# Substitutions in an antibody against sigma-24

The target is RNA polymerase subunit sigma-24 from Actinomycetes, possibly a single domain of it. Its site combines a largely hydrophobic patch of β-strands, a neighbouring loop and charged residues on nearby helices.

Target sequence: MTPVPRQAGIVRDFKVALEAGDVEALVSLLDPGVTAIADGGGQVSTTLRPIEGAERGARSLLLLQDRLKDLTILERTINGQPGLIAQQDGVTVSVYAFEVAGDRITRIWAVRNPEKLRPWTTG

Starting antibody Fv: VH: EVQLVQSGAEVKKPGASVKVSCKASGYTFTSYDIHWVRQAPGQGLEWIGGIYVKIGLPFYRRKFQGRVTMTADTSTSTVYMELSSLRSEDTAVYYCARFETKKAKFDYWGQGTLVTVSS VL: DVQVTQSPSSLSASVGDRVTITCRSSESLLDDFGDNTLSWYLHKPGKAPQLLIYEADKLESGVPDRFSGSGSGTDFTLTISSLQPEDFATYYCQQTLKSPLTFGQGTKVEIK

Predicted complex (target, then binder):
């Protein structure tokens, strides 16, 4: 089990790699057996089955991220753990949640559905 | 052994709410997601939505948006589904089911909870 | 939404008969990895649904091998090679490619 401060550092490194579009940096943060759920809201062929593998996961996450413009990525607590949000014009459009073991990410949830983000954005 | 045990049958009046629980055991609760499926009398199976258990994030079929709330309590390994503004057509057996994400399948199901909405 | 449609709606058969049920999807259920995201379930009144087949042709652990699945893309078949008395039930196909997840309307198998 990875302590919260160490997980925060790994998530921050993930944020930097994601912002840079750096596949190799993303792969280096991912466990070889990582699974990623990339929920794009059903408008594109989006499977409920996770993407498996560090290379495939990194490239798929970058592809989904590339569909958005003028994003601000912020570190936030997601269900009690370090995570990320992406905002476009002050509106949260993506949530990233992580599971970490040791110094590697083992699971990722990347959710980009405005309707599914309603619980996170409401007042 | 994997078990999903749901709360008991409920009788409700139109306009009320119902909250059904689904207690999981026999596996690491946060490693799998939980979805809800219902069957009204004489009808087929209807998917309602689910929750990414590890991150506490629900997702709903559009027709239930605004009336359904799903939550997960990791301390008790329990998922809840609350359906509000009940109508007679919400009379159904409600099932929770474990979603095995790698193979995209519902491998274990709760026993079902009958919710009857009547005047 | 992805629609899945079963045929027939019901059938009657004798113990020992070979039974086939078809499921047609409004769009291909192949995912980006080449796997079909279609499952088959058995459901008896008063019982929880039971998974029989996943990924179109993979038999779930503990399910008798008289059950088999086939097909790819949009057309799928569930086969019971020799019907047993306990197979009296309603059968559902389900797609898990896209939200909302959708079930076929069901096929009631009645033992004559």
């Amino acid at each position: 089990m990875t302590p919260v401060p160490r997980q925060a550092g790994i998530v921050r490194d993930f944020k930097v790699a994601l912002e840079a579009g750096d596949v190799e940096a993303l792969v280096s943060l991912l466990d070889p057996g990582v699974t990623a759920i990339a929920d794009g809201g059903g408008q594109v062929s989006t499977t409920l089955r996770p993407i498996e593998g560090a290379e495939r996961g990194a490239r798929s996450l970058l592809l989904l991220q590339d569909r958005l413009k003028d994003l601000t990525i912020l570190e936030r607590t997601i269900n009690g753990q370090p995570g990320l949000i992406a905002q476009q014009d002050g509106v949260t459009v993506s949530v990233y949640a992580f599971e970490v073991a040791g110094d590697r990410i083992t699971r990722i949830w990347a959710v980009r559905n405005p309707e599914k983000l309603r619980p996170w954005t409401t007042g | 052994e994997v078990q999903l045990v749901q709360s008991g049958a409920e009788v409700k009046k139109p306009g009320a709410s119902v909250k059904v629980s689904c207690k999981a055991s026999g596996y690491t609760f946060t490693s799998y997601d939980i979805h809800w499926v219902r069957q009204a009398p004489g009808q087929g199976l209807e998917w309602i939505g689910g929750i990414y258990v590890k991150i506490g994030l629900p997702f709903y079929r559009r027709k239930f948006q605004g009336r359904v709330t799903m939550t997960a309590d990791t301390s008790t390994s329990t998922v809840y589904m609350e359906l509000s503004s009940l109508r007679s057509e919400d009379t159904a057996v409600y099932y929770c089911a474990r979603f095995e994400t790698k193979k995209a399948k519902f491998d274990y199901w709760g026993q079902g909870t009958l919710v009857t909405v009547s005047s | 939404d992805v629609q899945v449609t079963q045929s027939p709606s019901s059938l009657s058969a004798s113990v020992g008969d070979r039974v086939t049920i078809t499921c047609r999807s409004s769009e291909s259920l192949l995912d980006d990895f080449g796997d079909n995201t279609l499952s088959w379930y058995l459901h008896k009144p008063g019982k929880a649904p039971q998974l029989l087949i996943y990924e179109a042709d993979k038999l779930e652990s503990g399910v008798p091998d008289r059950f088999s699945g086939s097909g790819s893309g949009t057309d799928f078949t569930l086969t019971i090679s020799s019907l047993q008395p306990e197979d009296f039930a309603t059968y559902y196909c389900q797609q898990t490619l896209k939200s909302p997840l959708t079930f076929g309307q069901g096929t009631k198998v009645e033992i004559k």

Every structure and effect described here is predicted, and none is measured. Numbering runs sequentially along each chain. Antibody residues are marked heavy or light; all others belong to the target.

In the starting model, heavy Tyr52, Lys54 and Ile55 gather around target Trp109 on the strands. In the loop, target Leu48 meets heavy Phe99 and light Leu101, while target Arg49 forms salt bridges with light Asp31, Asp35 and Glu55. Each variant is compared with the reference, the best design up to that point.

## 1. Heavy G56H and light L101I

Q: Weaker or stronger: the antibody with heavy G56H and light L101I?

A: Weaker, by prediction, so the reference stays. Heavy Gly56 grazes Asn79, and light Leu101 rests against Leu48. The variant cannot be placed reliably. Histidine may crowd CDR-H2, or isoleucine may fit Leu48 less well, but their effects cannot be separated.

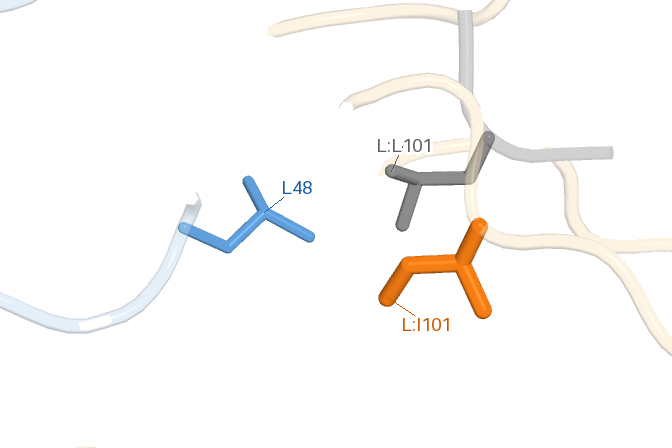
Light L101I beside target Leu48, with the old side chain gray, the new one orange and target residues blue. Only one of the repeated predictions is pictured each time, with dashes for its possible hydrogen bonds; some don't hold up in repeat predictions, and the text doesn't count them.

## 2. Heavy L57D and T101K

Q: What would you expect from heavy L57D together with heavy T101K?

A: Expect weaker binding, likely; neither is kept. Heavy Leu57 lies against Val111 and Trp120, and heavy Thr101 against Pro50. No dependable pose emerges. Both substitutions bring charge to nonpolar contacts, so either could be responsible.

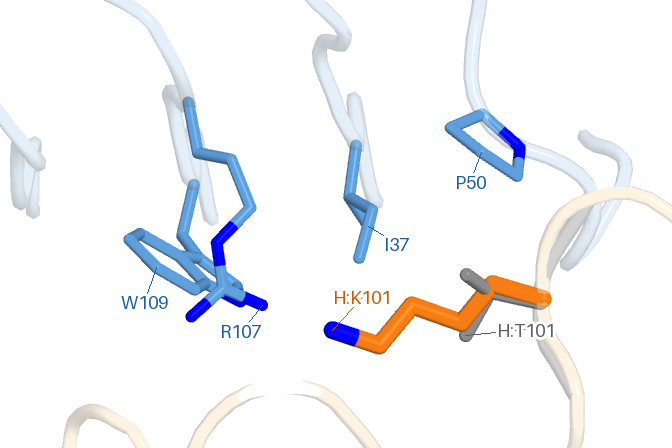
Heavy T101K, overlaid on the reference pose, with target Ile37, Pro50, Arg107 and Trp109.

## 3. Heavy A104V

Q: Does heavy A104V strengthen the antibody's hold on the target?

A: Yes, predicted binding strengthens, and this becomes the reference. In CDR-H3, alanine only brushes Arg49, whereas valine packs against Leu48 and Arg49, probably filling spare room. Elsewhere, light Leu97 gains a backbone hydrogen bond with Leu48 and heavy Gln65 bonds to the Glu115 backbone, while light Phe33 leaves Ile51.

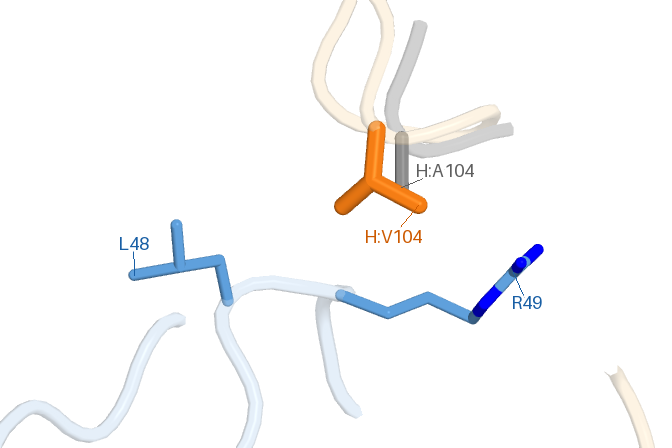
Heavy A104V with target Leu48 and Arg49.

## 4. Heavy L57I

Q: Weaker or stronger: the antibody with heavy L57I?

A: Stronger in the model, and the substitution is carried forward. Leucine in this CDR-H2 position presses on Val111 and Trp120, while isoleucine only skims Val95 and Val111. The heavy Gln65 hydrogen bond also disappears. These contacts do not explain the gain.

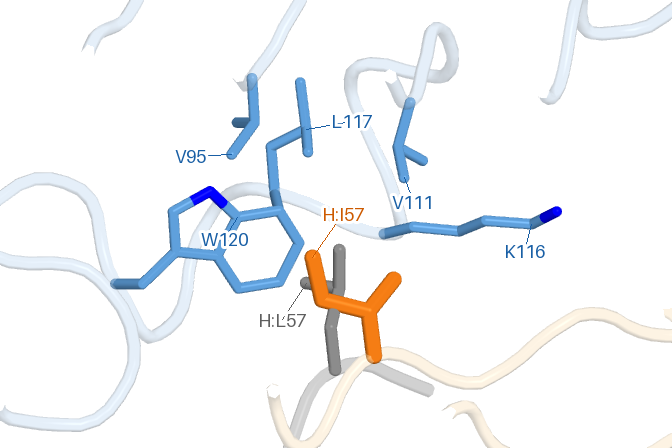
Heavy L57I with target Val95, Val111 and Trp120.

## 5. Heavy I55L

Q: What would you expect if heavy I55L were applied?

A: Expect much weaker binding; the reference stands. Heavy Ile55, in CDR-H2, sits against Ala97 and Trp109, and the leucine variant has no trustworthy pose. The two side chains share size and hydrophobicity but branch differently, suggesting that shape matters on this patch.

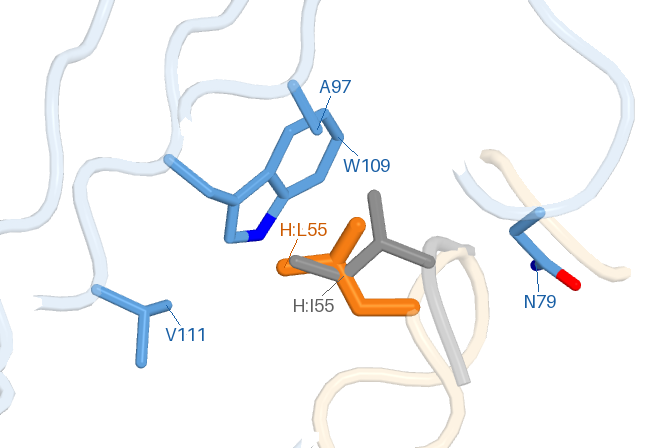
Heavy I55L with target Asn79, Ala97, Trp109 and Val111.

## 6. Light D35Q

Q: Does light D35Q tighten the hold on the target?

A: No, predicted binding stays roughly where it was, and aspartate remains. Neutral glutamine trades this CDR-L1 salt bridge with Arg49 for a faint contact. Light Asp31 and Glu55 may be enough to balance the arginine's charge.

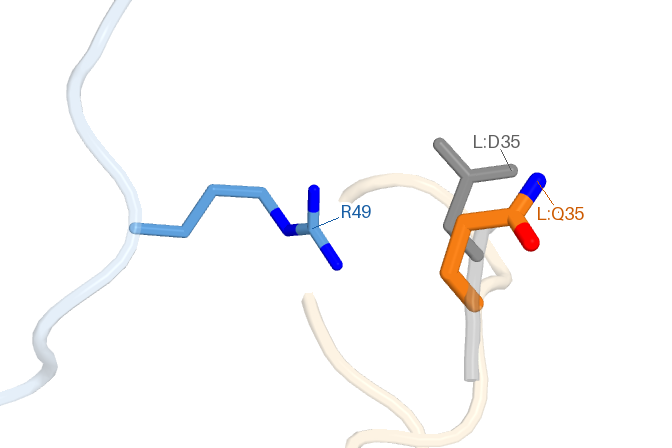
Light D35Q with target Arg49.

## 7. Light T96F

Q: Weaker or stronger: the antibody with light T96F?

A: Neither, by prediction, so the reference is unchanged. Threonine and phenylalanine both just reach Leu48 from CDR-L3, so the ring apparently adds little packing. The backbone bond between light Leu97 and target Leu48 is lost without an evident net cost.

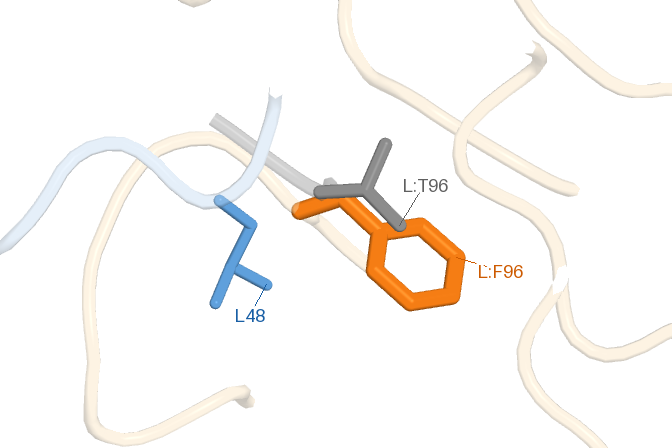
Light T96F with target Leu48.

## 8. Heavy I55T

Q: What would you expect from heavy I55T?

A: Expect far weaker binding, probably; isoleucine stays. The model cannot position this variant with confidence. Threonine preserves isoleucine's β-branch but is smaller and polar, which plausibly suits Ala97 and Trp109 poorly. Taken with the leucine result, this suggests that both shape and nonpolar bulk are needed.

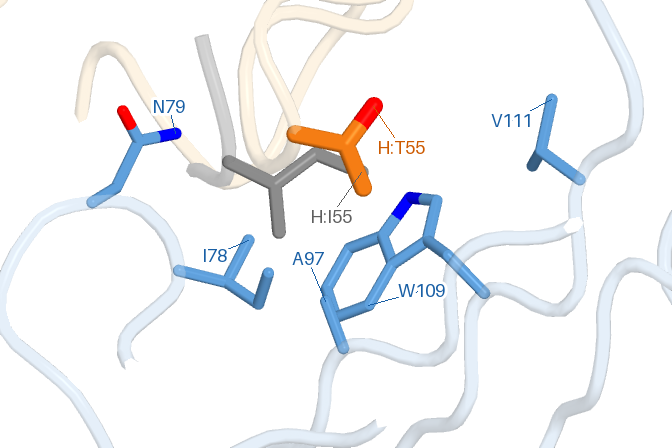
Heavy I55T with target Ile78, Ala97, Trp109 and Val111.

## 9. Light S99Q

Q: Does light S99Q strengthen the antibody's grip?

A: Yes, computed binding improves, making this the reference. Serine has no lasting contact with the target. The longer glutamine reaches from CDR-L3 to hydrogen-bond with Lys116, a likely source of the gain, since an amide oxygen pairs well with lysine. Light Asp35 also settles against Arg49.

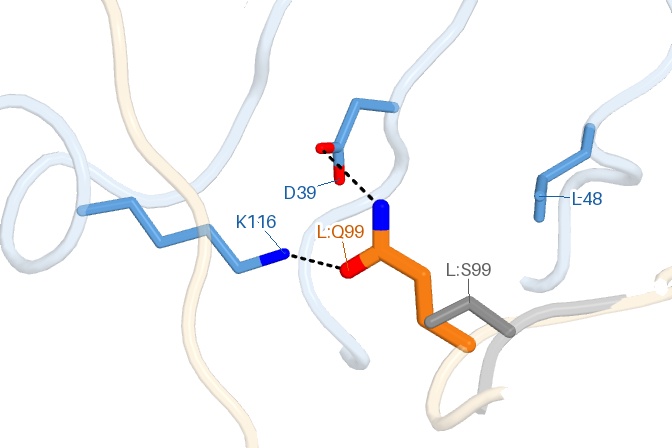
Light S99Q with target Asp39, Leu48 and Lys116.

## 10. Heavy F99Y

Q: Weaker or stronger: the antibody with heavy F99Y?

A: Weaker, as modelled, so phenylalanine is retained. Its ring lies against Leu48 from CDR-H3, whereas tyrosine hardly meets that residue. The added hydroxyl may be awkward in a nonpolar spot. Light Gln99 picks up contact with Leu48, apparently without compensating.

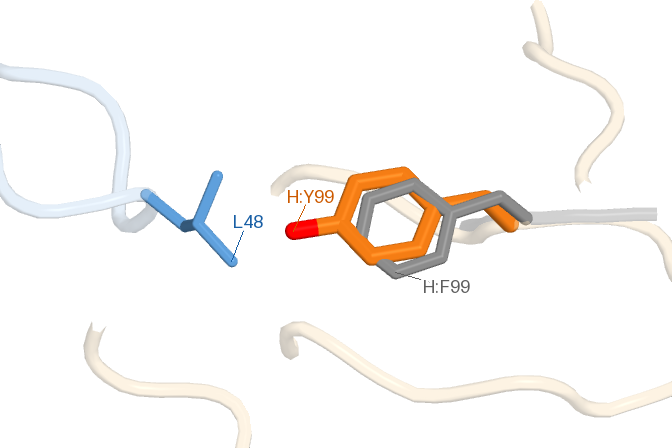
Heavy F99Y with target Leu48.

## 11. Heavy F106L and light F33M

Q: What would you expect if heavy F106L and light F33M were combined?

A: Expect stronger binding, probably; both enter the reference. Heavy position 106 has no persistent target contact with either side chain. In CDR-L1, light Phe33 by now touches Arg49 and Ile51; methionine keeps only Arg49, against which light Asp31 also gains packing. Flexible methionine may accommodate the arginine better, or leucine may adjust CDR-H3 from within, but neither can be credited alone.

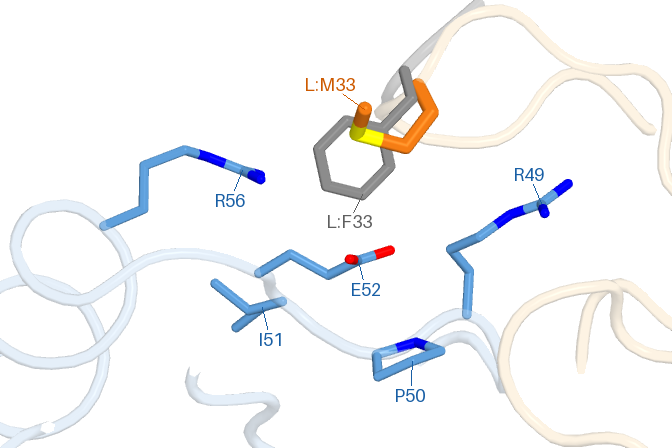
Light F33M with target Arg49, Ile51 and Arg56.

## 12. Heavy V104Y

Q: Does heavy V104Y strengthen the hold on the target?

A: No, predicted binding gets much weaker, and valine stays. Tyrosine still contacts Leu48 and Arg49 and adds a hydrogen bond to the Arg49 backbone. Heavy Lys54 and Ile55 gain polar contacts too. However, heavy Thr101 leaves Ile37, light Asp31 loses its packing against Arg49, and light Leu97 loses its backbone bond with Leu48. The large ring may push its neighbours out of place.

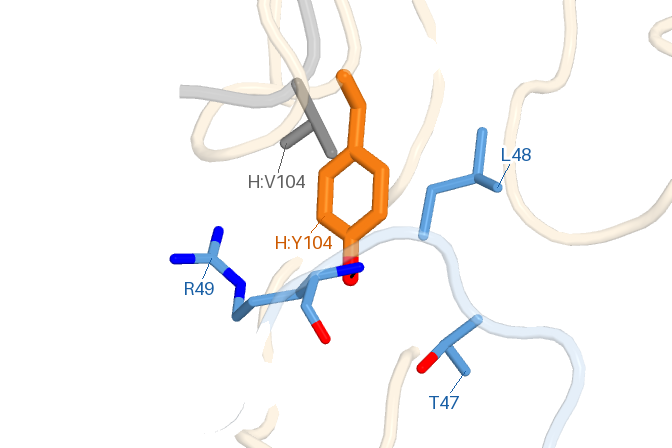
Heavy V104Y with target Thr47, Leu48 and Arg49.

## 13. Heavy I55L in the current reference

Q: Weaker or stronger: the current reference with heavy I55L?

A: Far weaker again by prediction, and it is not kept. This time leucine is modelled against Ala97 and Trp109, like isoleucine. Heavy Lys54 loses packing with Glu99, while light Gln99 gains it with Leu48. Such modest shifts do not account for so large a drop, though the repeat supports a preference for isoleucine's shape.

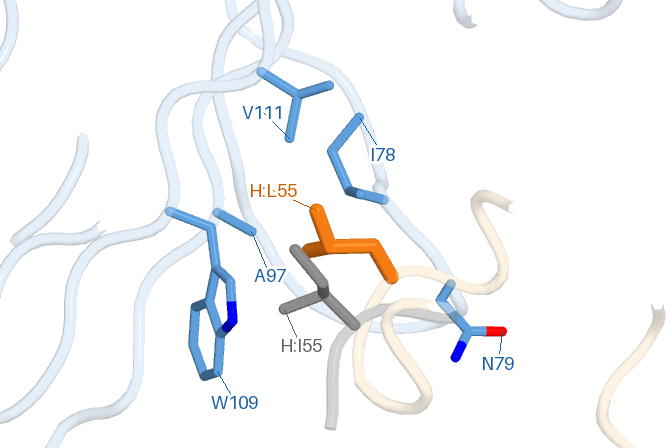
Heavy I55L with target Ile78, Asn79, Ala97 and Trp109.

## 14. Heavy T101D and light Q99Y

Q: What would you expect from heavy T101D with light Q99Y?

A: Expect weaker binding, likely; the reference holds. Aspartate keeps threonine's contact with Pro50 but loses Ile37, and tyrosine exchanges glutamine's Lys116 hydrogen bond for packing against Leu48. Among other shifts, light Asp31 bonds to Thr47 and heavy Ile57 leaves Val111. Either charge near a nonpolar surface or the missing lysine bond could be costly.

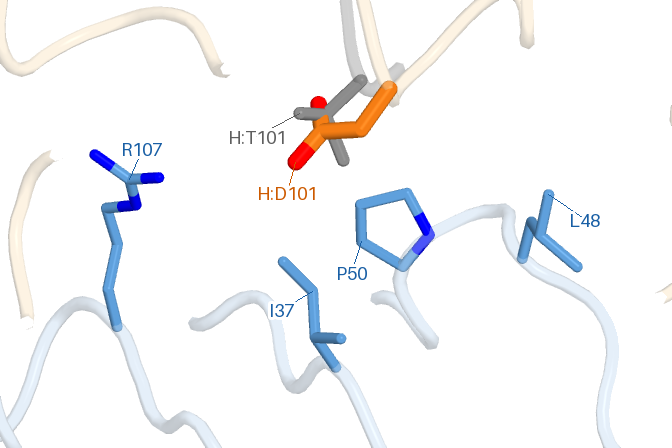
Heavy T101D with target Ile37, Leu48, Pro50 and Arg107.

## 15. Heavy S31W

Q: Does heavy S31W improve the antibody's hold?

A: No, computed binding is about the same, so serine remains. It grazes Arg107 from CDR-H1, and tryptophan makes only glancing contact with Glu99 and Arg107. The ring seems to find little to bury against these charged residues.

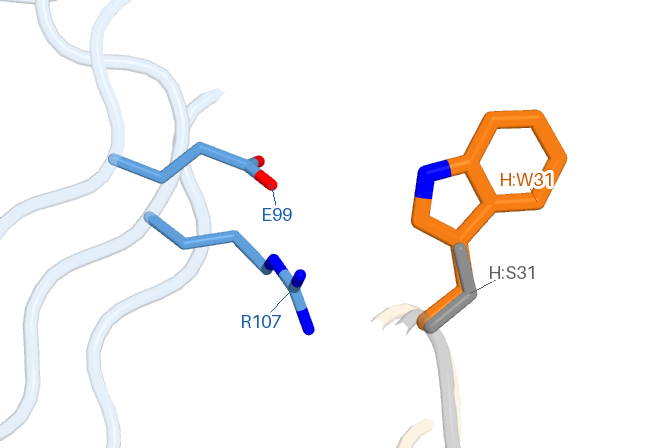
Heavy S31W with target Glu99 and Arg107.

## 16. Heavy V104A

Q: Weaker or stronger: the antibody with heavy V104A?

A: Weaker in the prediction, so valine is kept. Alanine maintains contact with Arg49 but loses Leu48, and heavy Thr101 comes away from Ile37 and Pro50, although light Gln99 now meets Leu48. With alanine apparently too small and tyrosine too large, valine seems to match the available space.

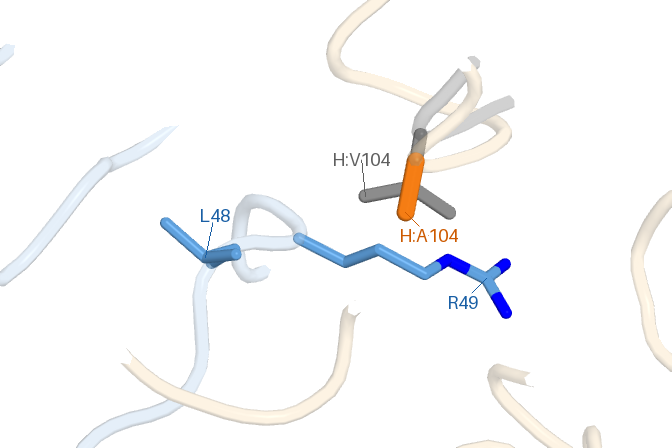
Heavy V104A with target Leu48 and Arg49.

## The resulting design

The best design is variant 11, which carries heavy L57I, A104V and F106L with light F33M and S99Q. It is predicted to be far better than the start, and its interface is modelled with confidence.

Final sequence: VH: EVQLVQSGAEVKKPGASVKVSCKASGYTFTSYDIHWVRQAPGQGLEWIGGIYVKIGIPFYRRKFQGRVTMTADTSTSTVYMELSSLRSEDTAVYYCARFETKKVKLDYWGQGTLVTVSS VL: DVQVTQSPSSLSASVGDRVTITCRSSESLLDDMGDNTLSWYLHKPGKAPQLLIYEADKLESGVPDRFSGSGSGTDFTLTISSLQPEDFATYYCQQTLKQPLTFGQGTKVEIK

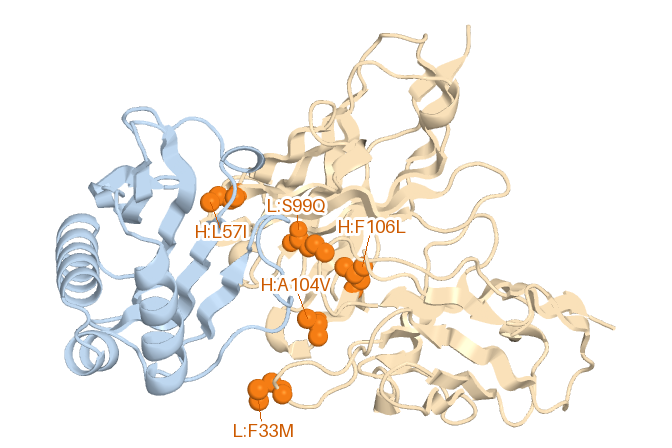
The whole final complex, with the target pale blue, the antibody pale orange and side chains that differ from the start as orange spheres.

## What this target wants

On the strands, the predictions favor closely fitted hydrophobic side chains. Heavy position 55 wants isoleucine against Ala97 and Trp109, and at heavy position 57 isoleucine outperforms leucine, ending up against Val95 and Val111. Heavy Tyr52 and Lys54 also cover target Trp109, though neither is varied.

At the loop, the predictions favor heavy Phe99 and a compact heavy Val104 around Leu48, accompanied by light Leu101. Acidic light-chain residues surround Arg49, although the charge of light Asp35 appears dispensable. Light Gln99 supplies a polar side chain long enough to reach Lys116. Light Met33 and heavy Leu106 are supported only as a pair.

The predictions argue most strongly against leucine or threonine at heavy position 55 and tyrosine at heavy position 104. They also disfavor alanine at heavy position 104 and tyrosine at heavy position 99. Charge at heavy positions 57 and 101 looks unhelpful, but appears only in paired substitutions. Large rings at heavy position 31 or light position 96 bring no predicted benefit.